# Designing a nanobody against a Pseudomonas addiction module antidote protein

The target is the addiction module antidote protein from Pseudomonas.

Target sequence, possibly one domain of the protein: MAEQFTRFDAAEFLKTPEEMAAYLDACFEEDAGDGVLIRAALNDIARAQGMTQVARDAGLGRESLYKALSSTGNPEFATIMKVMKALGLRLHATAI

Starting nanobody, numbered sequentially along the chain: EVQLVESGGGLVQPGGSLRLSCAASGFTFSESSMGWFRQAPGQEREFVAWIFPSGRLAYYSDSAKGRFTISRDNAKNTVYLQMNSLKPEDTGVYFCAKAGYGVSGDDGYESWGQGTQVTVSS

Folding the sequences together gives this model.
């Protein structure tokens, strides 16, 4: 009899700002350089905090936030910065 | 072809420990997130633990936190689950899984072996 396995959903485990920051940082390390994993990570963090509230804090419509962070989204960098601020996160650069 | 072979299960008394191993082949192990799931007879499959490709982050179900540790050795293409303070509720078949793409496993998860039986009984 075939068995189905449920998906792991990272959003369920992101409860503190520190966990969210560590998650995003790990995704930066794992991303292939095209930003796909970063967008997915931001989507997970936004879902953990509440998409409606994050959209409000970012100054975006709720539908605009969903589209921007979707698997087919291609948000402008300014949009990413607004989302980062709304999530309580700040980018930091480290030399490789 | 992707192959995942779980081992290390067995019969143990409550309070005991077991270390599960999952040998992986057929894919670029160091680029995939890995996880452990379990299923008891008559129960739904449940998430146990998850680990990033680099091993820098791991996540646990509430029942596993503080007792189980997931780890990986990318040089040996192996993921481990160290289970301590085992309880009868931990009894079940333990399955190793790899993610398709992304940390969340958007492409889903697959178990490639028959699993390894863990039985906790006095």
């Amino acid at each position: 009899m075939a068995e189905q396995f449920t998906r792991f959903d990272a959003a369920e485990f992101l409860k503190t700002p520190e966990e969210m920051a560590a998650y995003l940082d790990a995704c930066f390390e794992e991303d292939a350089g095209d930003g796909v994993l970063i967008r997915a990570a931001l989507n997970d963090i936004a879902r953990a905090q509440g998409m409606t509230q994050v959209a409000r804090d970012a100054g975006l419509g709720r539908e605009s936030l969903y589209k921007a962070l979707s698997s087919t989204g291609n948000p402008e960098f300014a949009t990413i910065m607004k989302v980062m601020k709304a999530l309580g996160l700040r980018l930091h650069a480290t030399a490789i | 072809e992707v192959q995942l072979v779980e081992s290390g299960g067995g019969l143990v008394q409550p309070g005991g420990s077991l270390r599960l191993s999952c040998a992986a082949s057929g894919f670029t192990f160091s680029e995939s997130s890995m996880g452990w799931f379990r299923q008891a007879p008559g129960q739904e499959r449940e998430f146990v633990a998850w680990i990033f490709p680099s091993g820098r982050l791991a996540y646990y179900s509430d029942s596993a936190k503080g007792r189980f540790t997931i780890s990986r050795d990318n040089a040996k293409n192996t993921v481990y689950l160290q289970m301590n303070s085992l309880k009868p509720e931990d009894t079940g078949v333990y399955f190793c899984a790899k993610a398709g793409y992304g940390v969340s496993g958007d492409d889903g998860y697959e178990s490639w072996g028959q699993g390894t039986q863990v039985t906790v009984s006095s």

All structures and binding outcomes here are computed predictions, not laboratory measurements.

## CDR2 and its neighbors

Trial 1. Is P53S, in the binder's CDR2, a predicted upgrade over the starting design for binding?

Prediction: Yes, it's an upgrade, and S53 is kept. Like proline, serine rests against target E30, but the hydrogen bonds nearby rearrange: binder S33 now bonds to E30, while binder S54 switches to target E29. A more flexible loop may settle better around these glutamates.

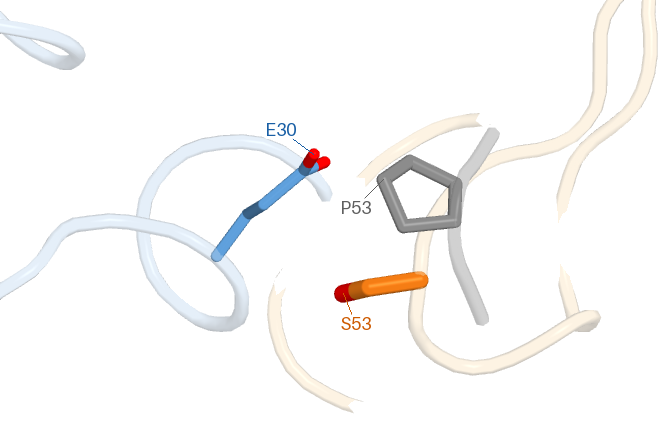
P53S is shown beside target E30, with the old side chain in gray, the new one in orange and the target in blue. These views use one predicted model apiece and draw its polar contacts as dashes; the description keeps to bonds found in a majority of the models.

Trial 2. True or false: relative to the best design so far, Y59E in CDR2 is expected to favor binding.

Prediction: False; it would strongly disfavor binding, so Y59 stays. The tyrosine nestles against target F8, F13 and Y23, whereas the glutamate variant cannot be placed reliably. A charged group is probably a poor substitute for a ring on this aromatic patch.

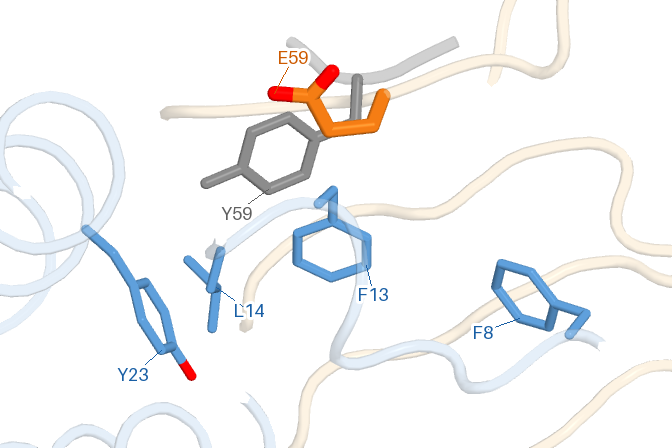
Y59E is shown with target F8, F13, L14 and Y23.

Trial 3. Is modelled binding enhanced by the CDR2 pair S53T and R56Y?

Prediction: No, it is greatly diminished, and neither edit is kept. Beforehand, binder S53 touches target E30 and binder R56 forms a salt bridge with target E29; afterward, no dependable pose emerges. Crowding by threonine's methyl group or loss of the positive charge could be responsible.

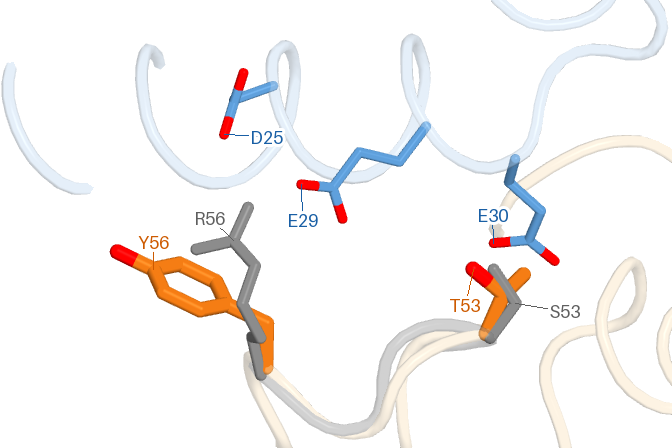
S53T and R56Y are laid onto the earlier pose, near target D25, E29 and E30.

Trial 4. True or false: E31R and S33M in CDR1, F52T in CDR2 and G102D in CDR3 together change predicted binding very little.

Prediction: False; binding deteriorates sharply, and the set is dropped. The edits remove the S33 hydroxyl that bonds to target E30 and the F52 ring that lies against target Y23 and A26. Binder E31 and G102 only graze the target beforehand. The new pose is uncertain, and no single edit can be blamed.

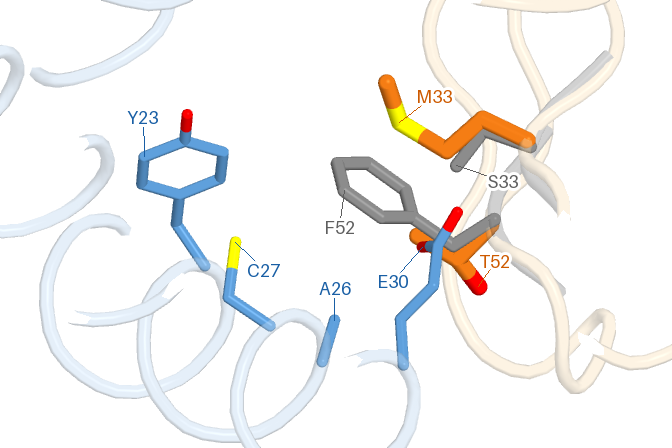
F52T and S33M are overlaid on the earlier pose with target Y23, A26, C27 and E30.

Trial 5. Is Y59R in CDR2 with G105E in CDR3 a predicted upgrade over the best design so far?

Prediction: No, it's a downgrade, and both are discarded. The binder adopts a different pose, in which R59 reaches target F13 but not F8 or Y23. Binder G105 brushes target R7 and F8, while E105 finds no lasting partner. Poorer coverage of the aromatic patch is plausible, though either edit could contribute.

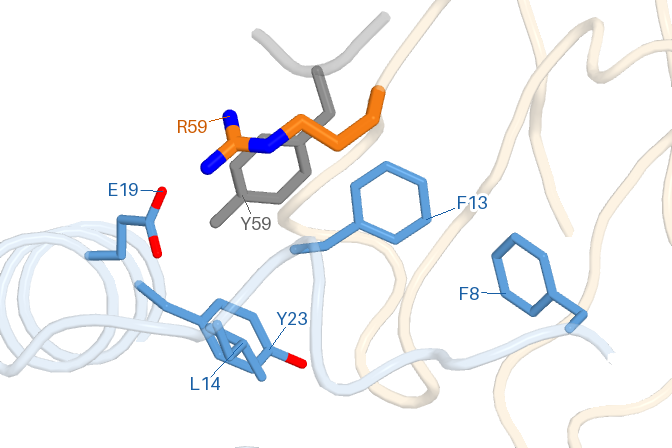
Y59R appears with target F8, F13, L14, E19 and Y23.

## Position 110 in CDR3

Trial 6. Is computed binding enhanced by the binder edit E110Y?

Prediction: Yes, it is enhanced, and Y110 carries forward. The glutamate has no stable contact, whereas tyrosine hydrogen-bonds to the backbone of target F8. The backbone of binder G105 also gains a bond to target R7. A closer hold on this loop apparently outweighs losses elsewhere, including binder Y109's contact with target F5.

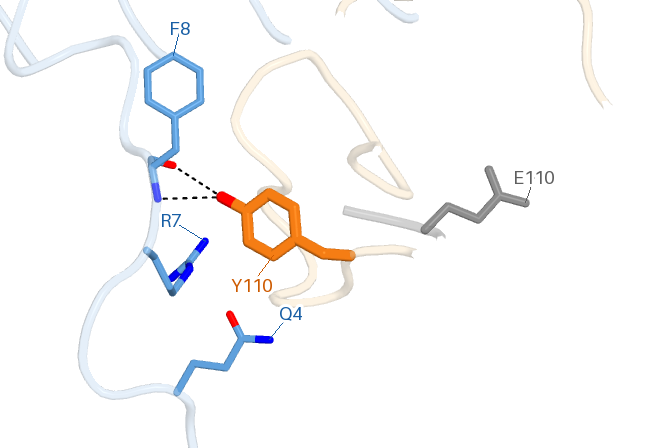
E110Y is shown with target Q4, R7 and F8.

Trial 7. True or false: relative to the best design so far, Y110D is expected to favor binding.

Prediction: False; it would disfavor binding, so Y110 remains. Aspartate loses the bond to the backbone of target F8, although binder Y109 picks one up, and binder S53 loses a hydrogen bond to target E30. Both acidic residues fare worse than tyrosine here, perhaps because they lack its reach and its ability to donate a hydrogen bond.

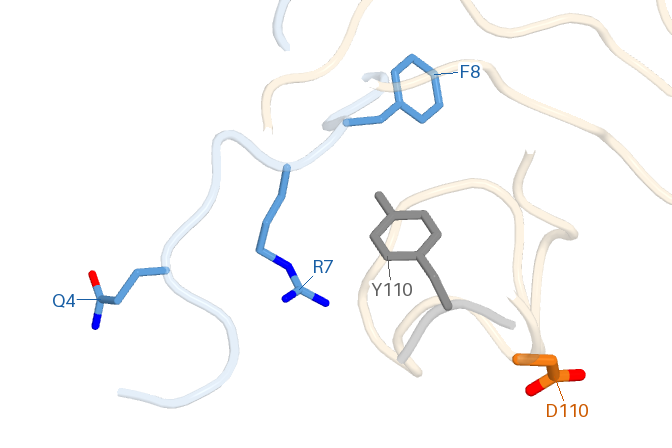
Y110D is shown with target Q4, R7 and F8.

## The CDR1 and CDR2 surface

Trial 8. True or false: E31D in CDR1 with Y59K in CDR2 changes modelled binding very little.

Prediction: False; binding deteriorates greatly, and neither edit stays. The pose shifts, and binder position 31 trades a glancing contact with target E30 for hydrogen bonds to target S71. Binder K59 keeps target F13 but loses F8. Losing the ring is a likely cause, though this pair does not isolate it.

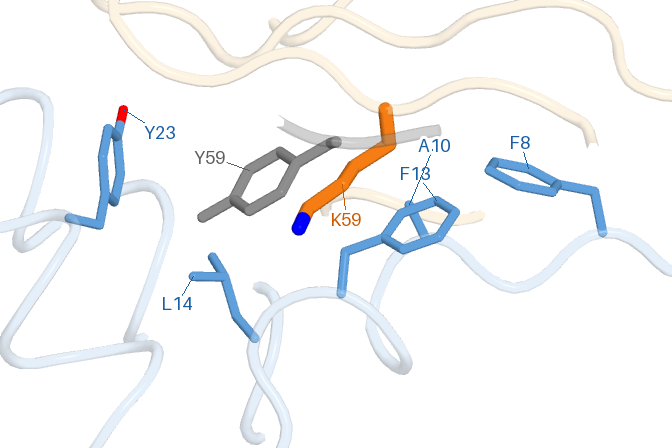
Y59K appears with target F8, A10, F13, L14 and Y23.

Trial 9. Is the combination of E31A, S33Y, F52W and S53Y a predicted upgrade for the binder?

Prediction: No, it's a large downgrade, and the set is rejected. The variant has no trustworthy pose. Tyrosines replace the small serines beside target E30, and a bigger ring replaces F52 against target Y23 and A26. Overcrowding is a reasonable inference, but it cannot be traced to one position.

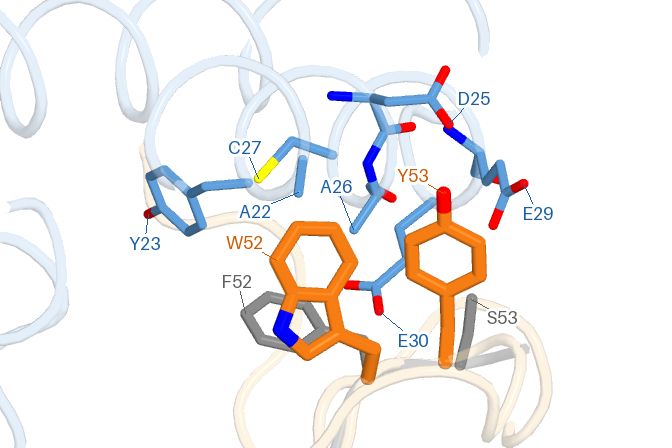
F52W and S53Y are laid onto the earlier pose, near target residues including Y23, A26, E29 and E30.

## CDR3 and the CDR1 edge

Trial 10. True or false: A99P with S104T, both in CDR3, is expected to favor binding.

Prediction: True, and both are kept. Binder S104 lies against target F8, D9 and A10; T104 instead meets target L37 and A40 and hydrogen-bonds to D44. Threonine's methyl and hydroxyl groups seem suited to this mixed surface. Binder Y101 also gains a bond to target D34. Position 99 has no persistent contact either way, but proline may help by shaping the loop.

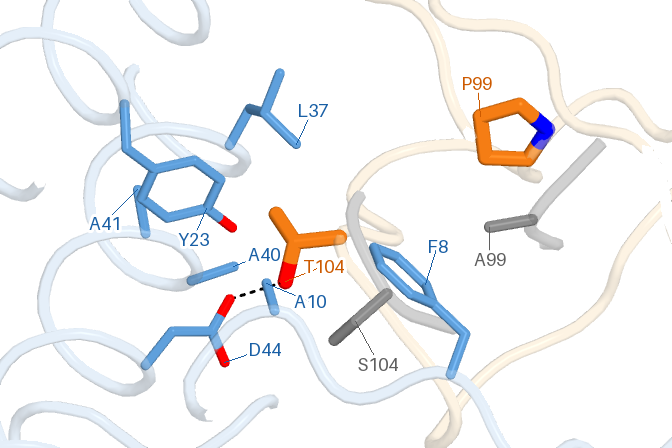
S104T and A99P are shown with target residues including F8, L37, A40 and D44.

Trial 11. Is predicted binding enhanced by V103T in CDR3?

Prediction: No, it is essentially unaltered, and the edit is not adopted. Valine and threonine have similar shapes, and each only skims target L37, which may explain why added polarity matters so little.

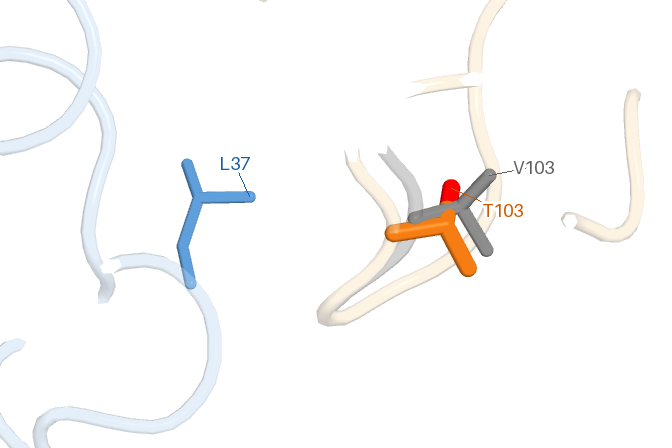
V103T is shown beside target L37.

Trial 12. True or false: compared with the best design so far, E31K, S33R, W50V and T104K together change computed binding very little.

Prediction: True, and the set is left behind. In a shifted pose, binder K31 bonds to the backbone of target E29, and binder R33 forms a salt bridge with target E30. In CDR2, V50 touches target F8 as W50 does. Binder K104, however, loses threonine's contacts with target L37, A40 and D44. Gains and losses may cancel.

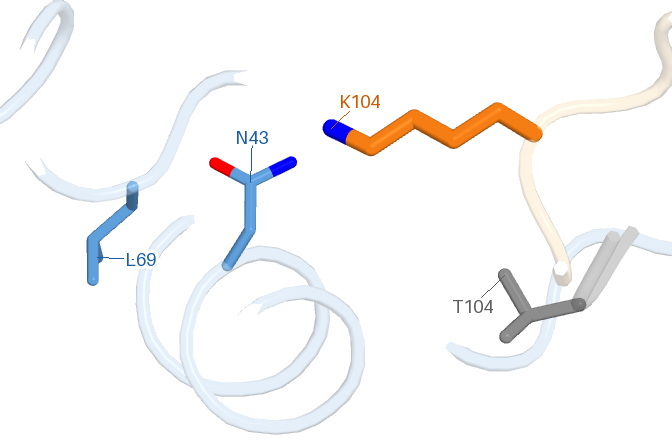
T104K is shown with target N43 and L69, with the old binder laid onto the new pose.

Trial 13. Are E31K and S32N in CDR1, with V103T and D106S in CDR3, a predicted upgrade?

Prediction: Yes, they're an upgrade, and all carry forward. Binder D106 makes a backbone bond with target F8 but sits near the like charge of target D9; S106 instead bonds to target D44 and the backbone of A10. Binder K31 gains a bond to the backbone of target E29, while positions 32 and 103 stay peripheral. Shedding negative charge near acidic target residues may help, but no edit earns sole credit.

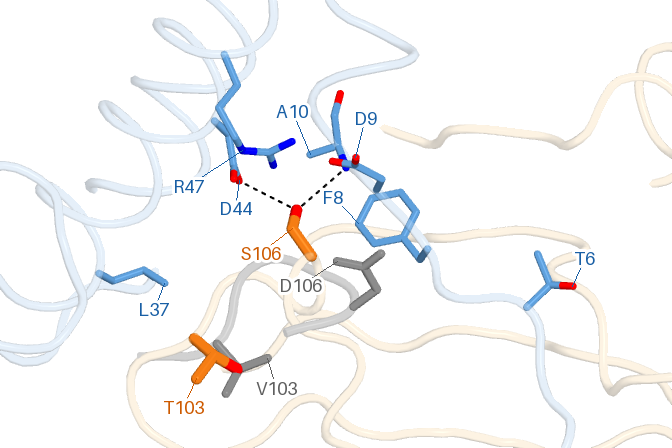
D106S and V103T appear with target residues including D9, A10, L37 and D44.

Trial 14. True or false: relative to the best design so far, G105V in CDR3 is expected to favor binding.

Prediction: False; it would disfavor binding, so G105 stays. Valine presses against target F8, which glycine hardly reaches, but binder W50 and Y59 lose their contact with that ring, and binder S106 loses its bond to target D44. The added side chain seems to displace more useful partners.

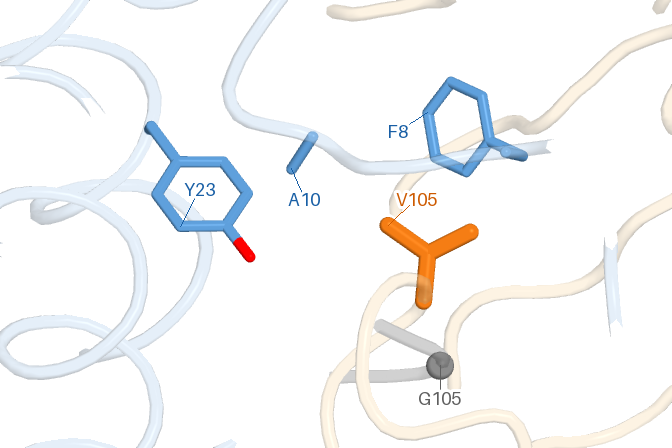
G105V is shown with target F8, A10 and Y23.

## Across the binding loops

Trial 15. Is modelled binding enhanced by the binder edits K31S, S53I, T103V and D107G?

Prediction: No, it is greatly diminished, and none is kept. S31 loses lysine's bond to the backbone of target E29. I53 touches target E29 and E30 and retains a backbone bond to E30, but lacks serine's side-chain bond. Position 103 still skims target L37, and G107 gains a backbone bond to target R7. The polar losses at the glutamates may dominate, although the edits are not separated.

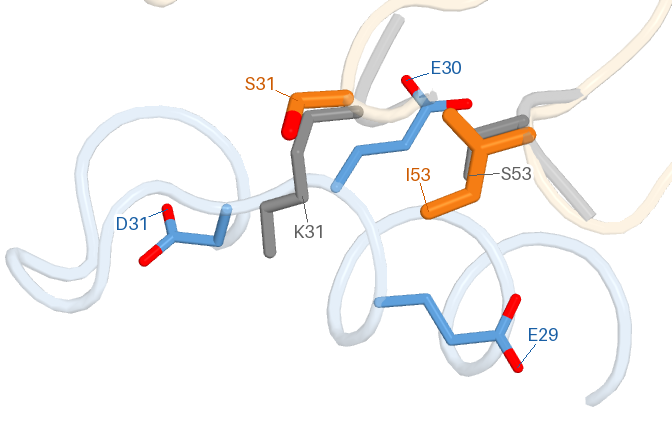
S53I and K31S are shown with target E29, E30 and D31.

Trial 16. True or false: S106F in CDR3 changes predicted binding very little.

Prediction: True, so S106 stays. Phenylalanine gives up serine's bonds to target A10 and D44, but lies against target D9 and R47 and bonds through its backbone to R7. These very different uncharged residues appear to offer contacts of similar worth.

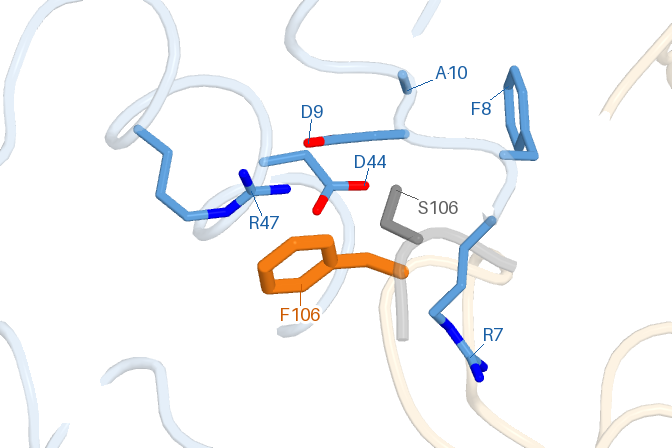
S106F appears with target R7, F8, D9, A10, D44 and R47.

Trial 17. Is N32K in CDR1 a predicted upgrade over the best design so far?

Prediction: No, it's a sideways move, and N32 remains. Either residue makes only faint contact with target E30. Lysine forms no salt bridge, suggesting that a positive charge adds little unless it can reach a partner.

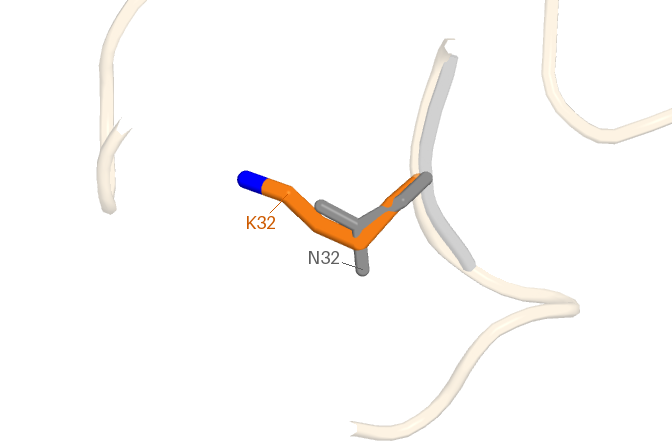
N32K is shown with no target residue close enough to draw.

Trial 18. True or false: S54V in CDR2 is expected to favor binding.

Prediction: False; binding would be about the same, and S54 is retained. Valine makes fuller contact with target E29 than serine does, but binder R56 loses its salt bridge to that glutamate. One change may offset the other.

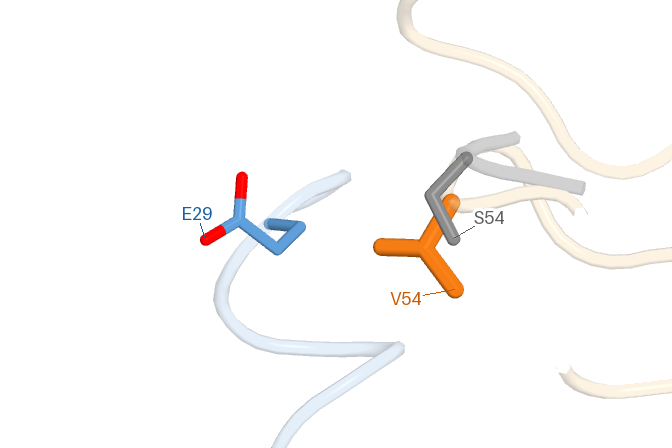
S54V is shown beside target E29.

Trial 19. Is computed binding enhanced by the CDR2 edit Y59K on its own?

Prediction: No, it is greatly diminished, and Y59 stays. Lysine still touches target F8 and F13 but loses Y23, and binder S33 loses its backbone bond to target E30. A flexible, charged chain probably cannot replace a broad ring among these aromatic residues.

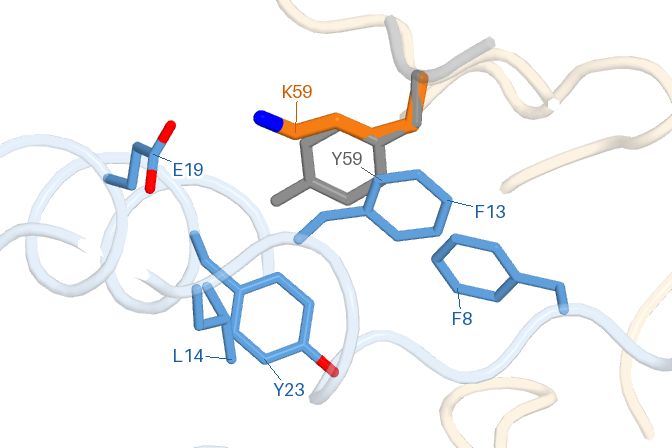
Y59K is shown with target F8, F13, L14, E19 and Y23.

## The whole interface

The best design overall comes from trial 13 and carries E31K, S32N, P53S, A99P, V103T, S104T, D106S and E110Y. It is predicted to bind far better than the start, with a confidently modelled interface.

Final sequence: EVQLVESGGGLVQPGGSLRLSCAASGFTFSKNSMGWFRQAPGQEREFVAWIFSSGRLAYYSDSAKGRFTISRDNAKNTVYLQMNSLKPEDTGVYFCAKPGYGTTGSDGYYSWGQGTQVTVSS

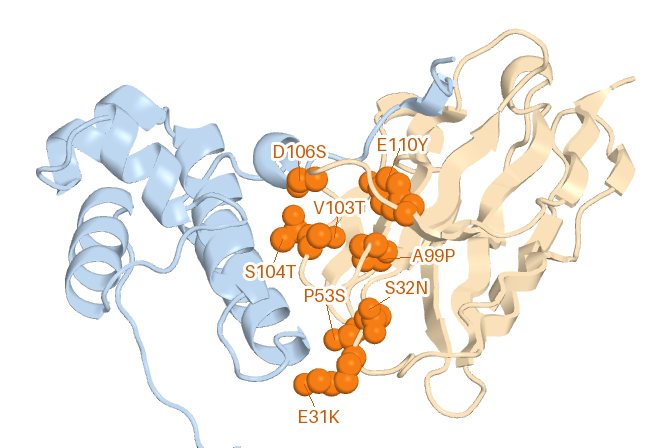
The final complex shows the target in pale blue and the binder in pale orange, with side chains that differ from the start as orange spheres.

The predictions favor a binder that covers target F8, F13 and Y23 with aromatic side chains, supplied here by F47, W50, F52 and Y59. The evidence is strongest for Y59, since every variant with a charged residue there fares worse.

At target E29 and E30, they favor small hydrogen-bonding serines at binder positions 33 and 53, flanked by K31 and R56, though only S53's benefit is isolated. In CDR3, they favor a tyrosine at 110 that reaches the backbone of target F8. The improved combinations also place threonine at 104, against target L37, A40 and D44, and an uncharged residue at 106, where serine and phenylalanine do about equally well.

Binder positions 32, 54 and 103 tolerate the single edits tried. The predictions argue against charge at 59, an acidic residue at 110 and valine in place of glycine at 105. Less certainly, because those edits always come with others, they also argue against side chains bulkier than serine at 53.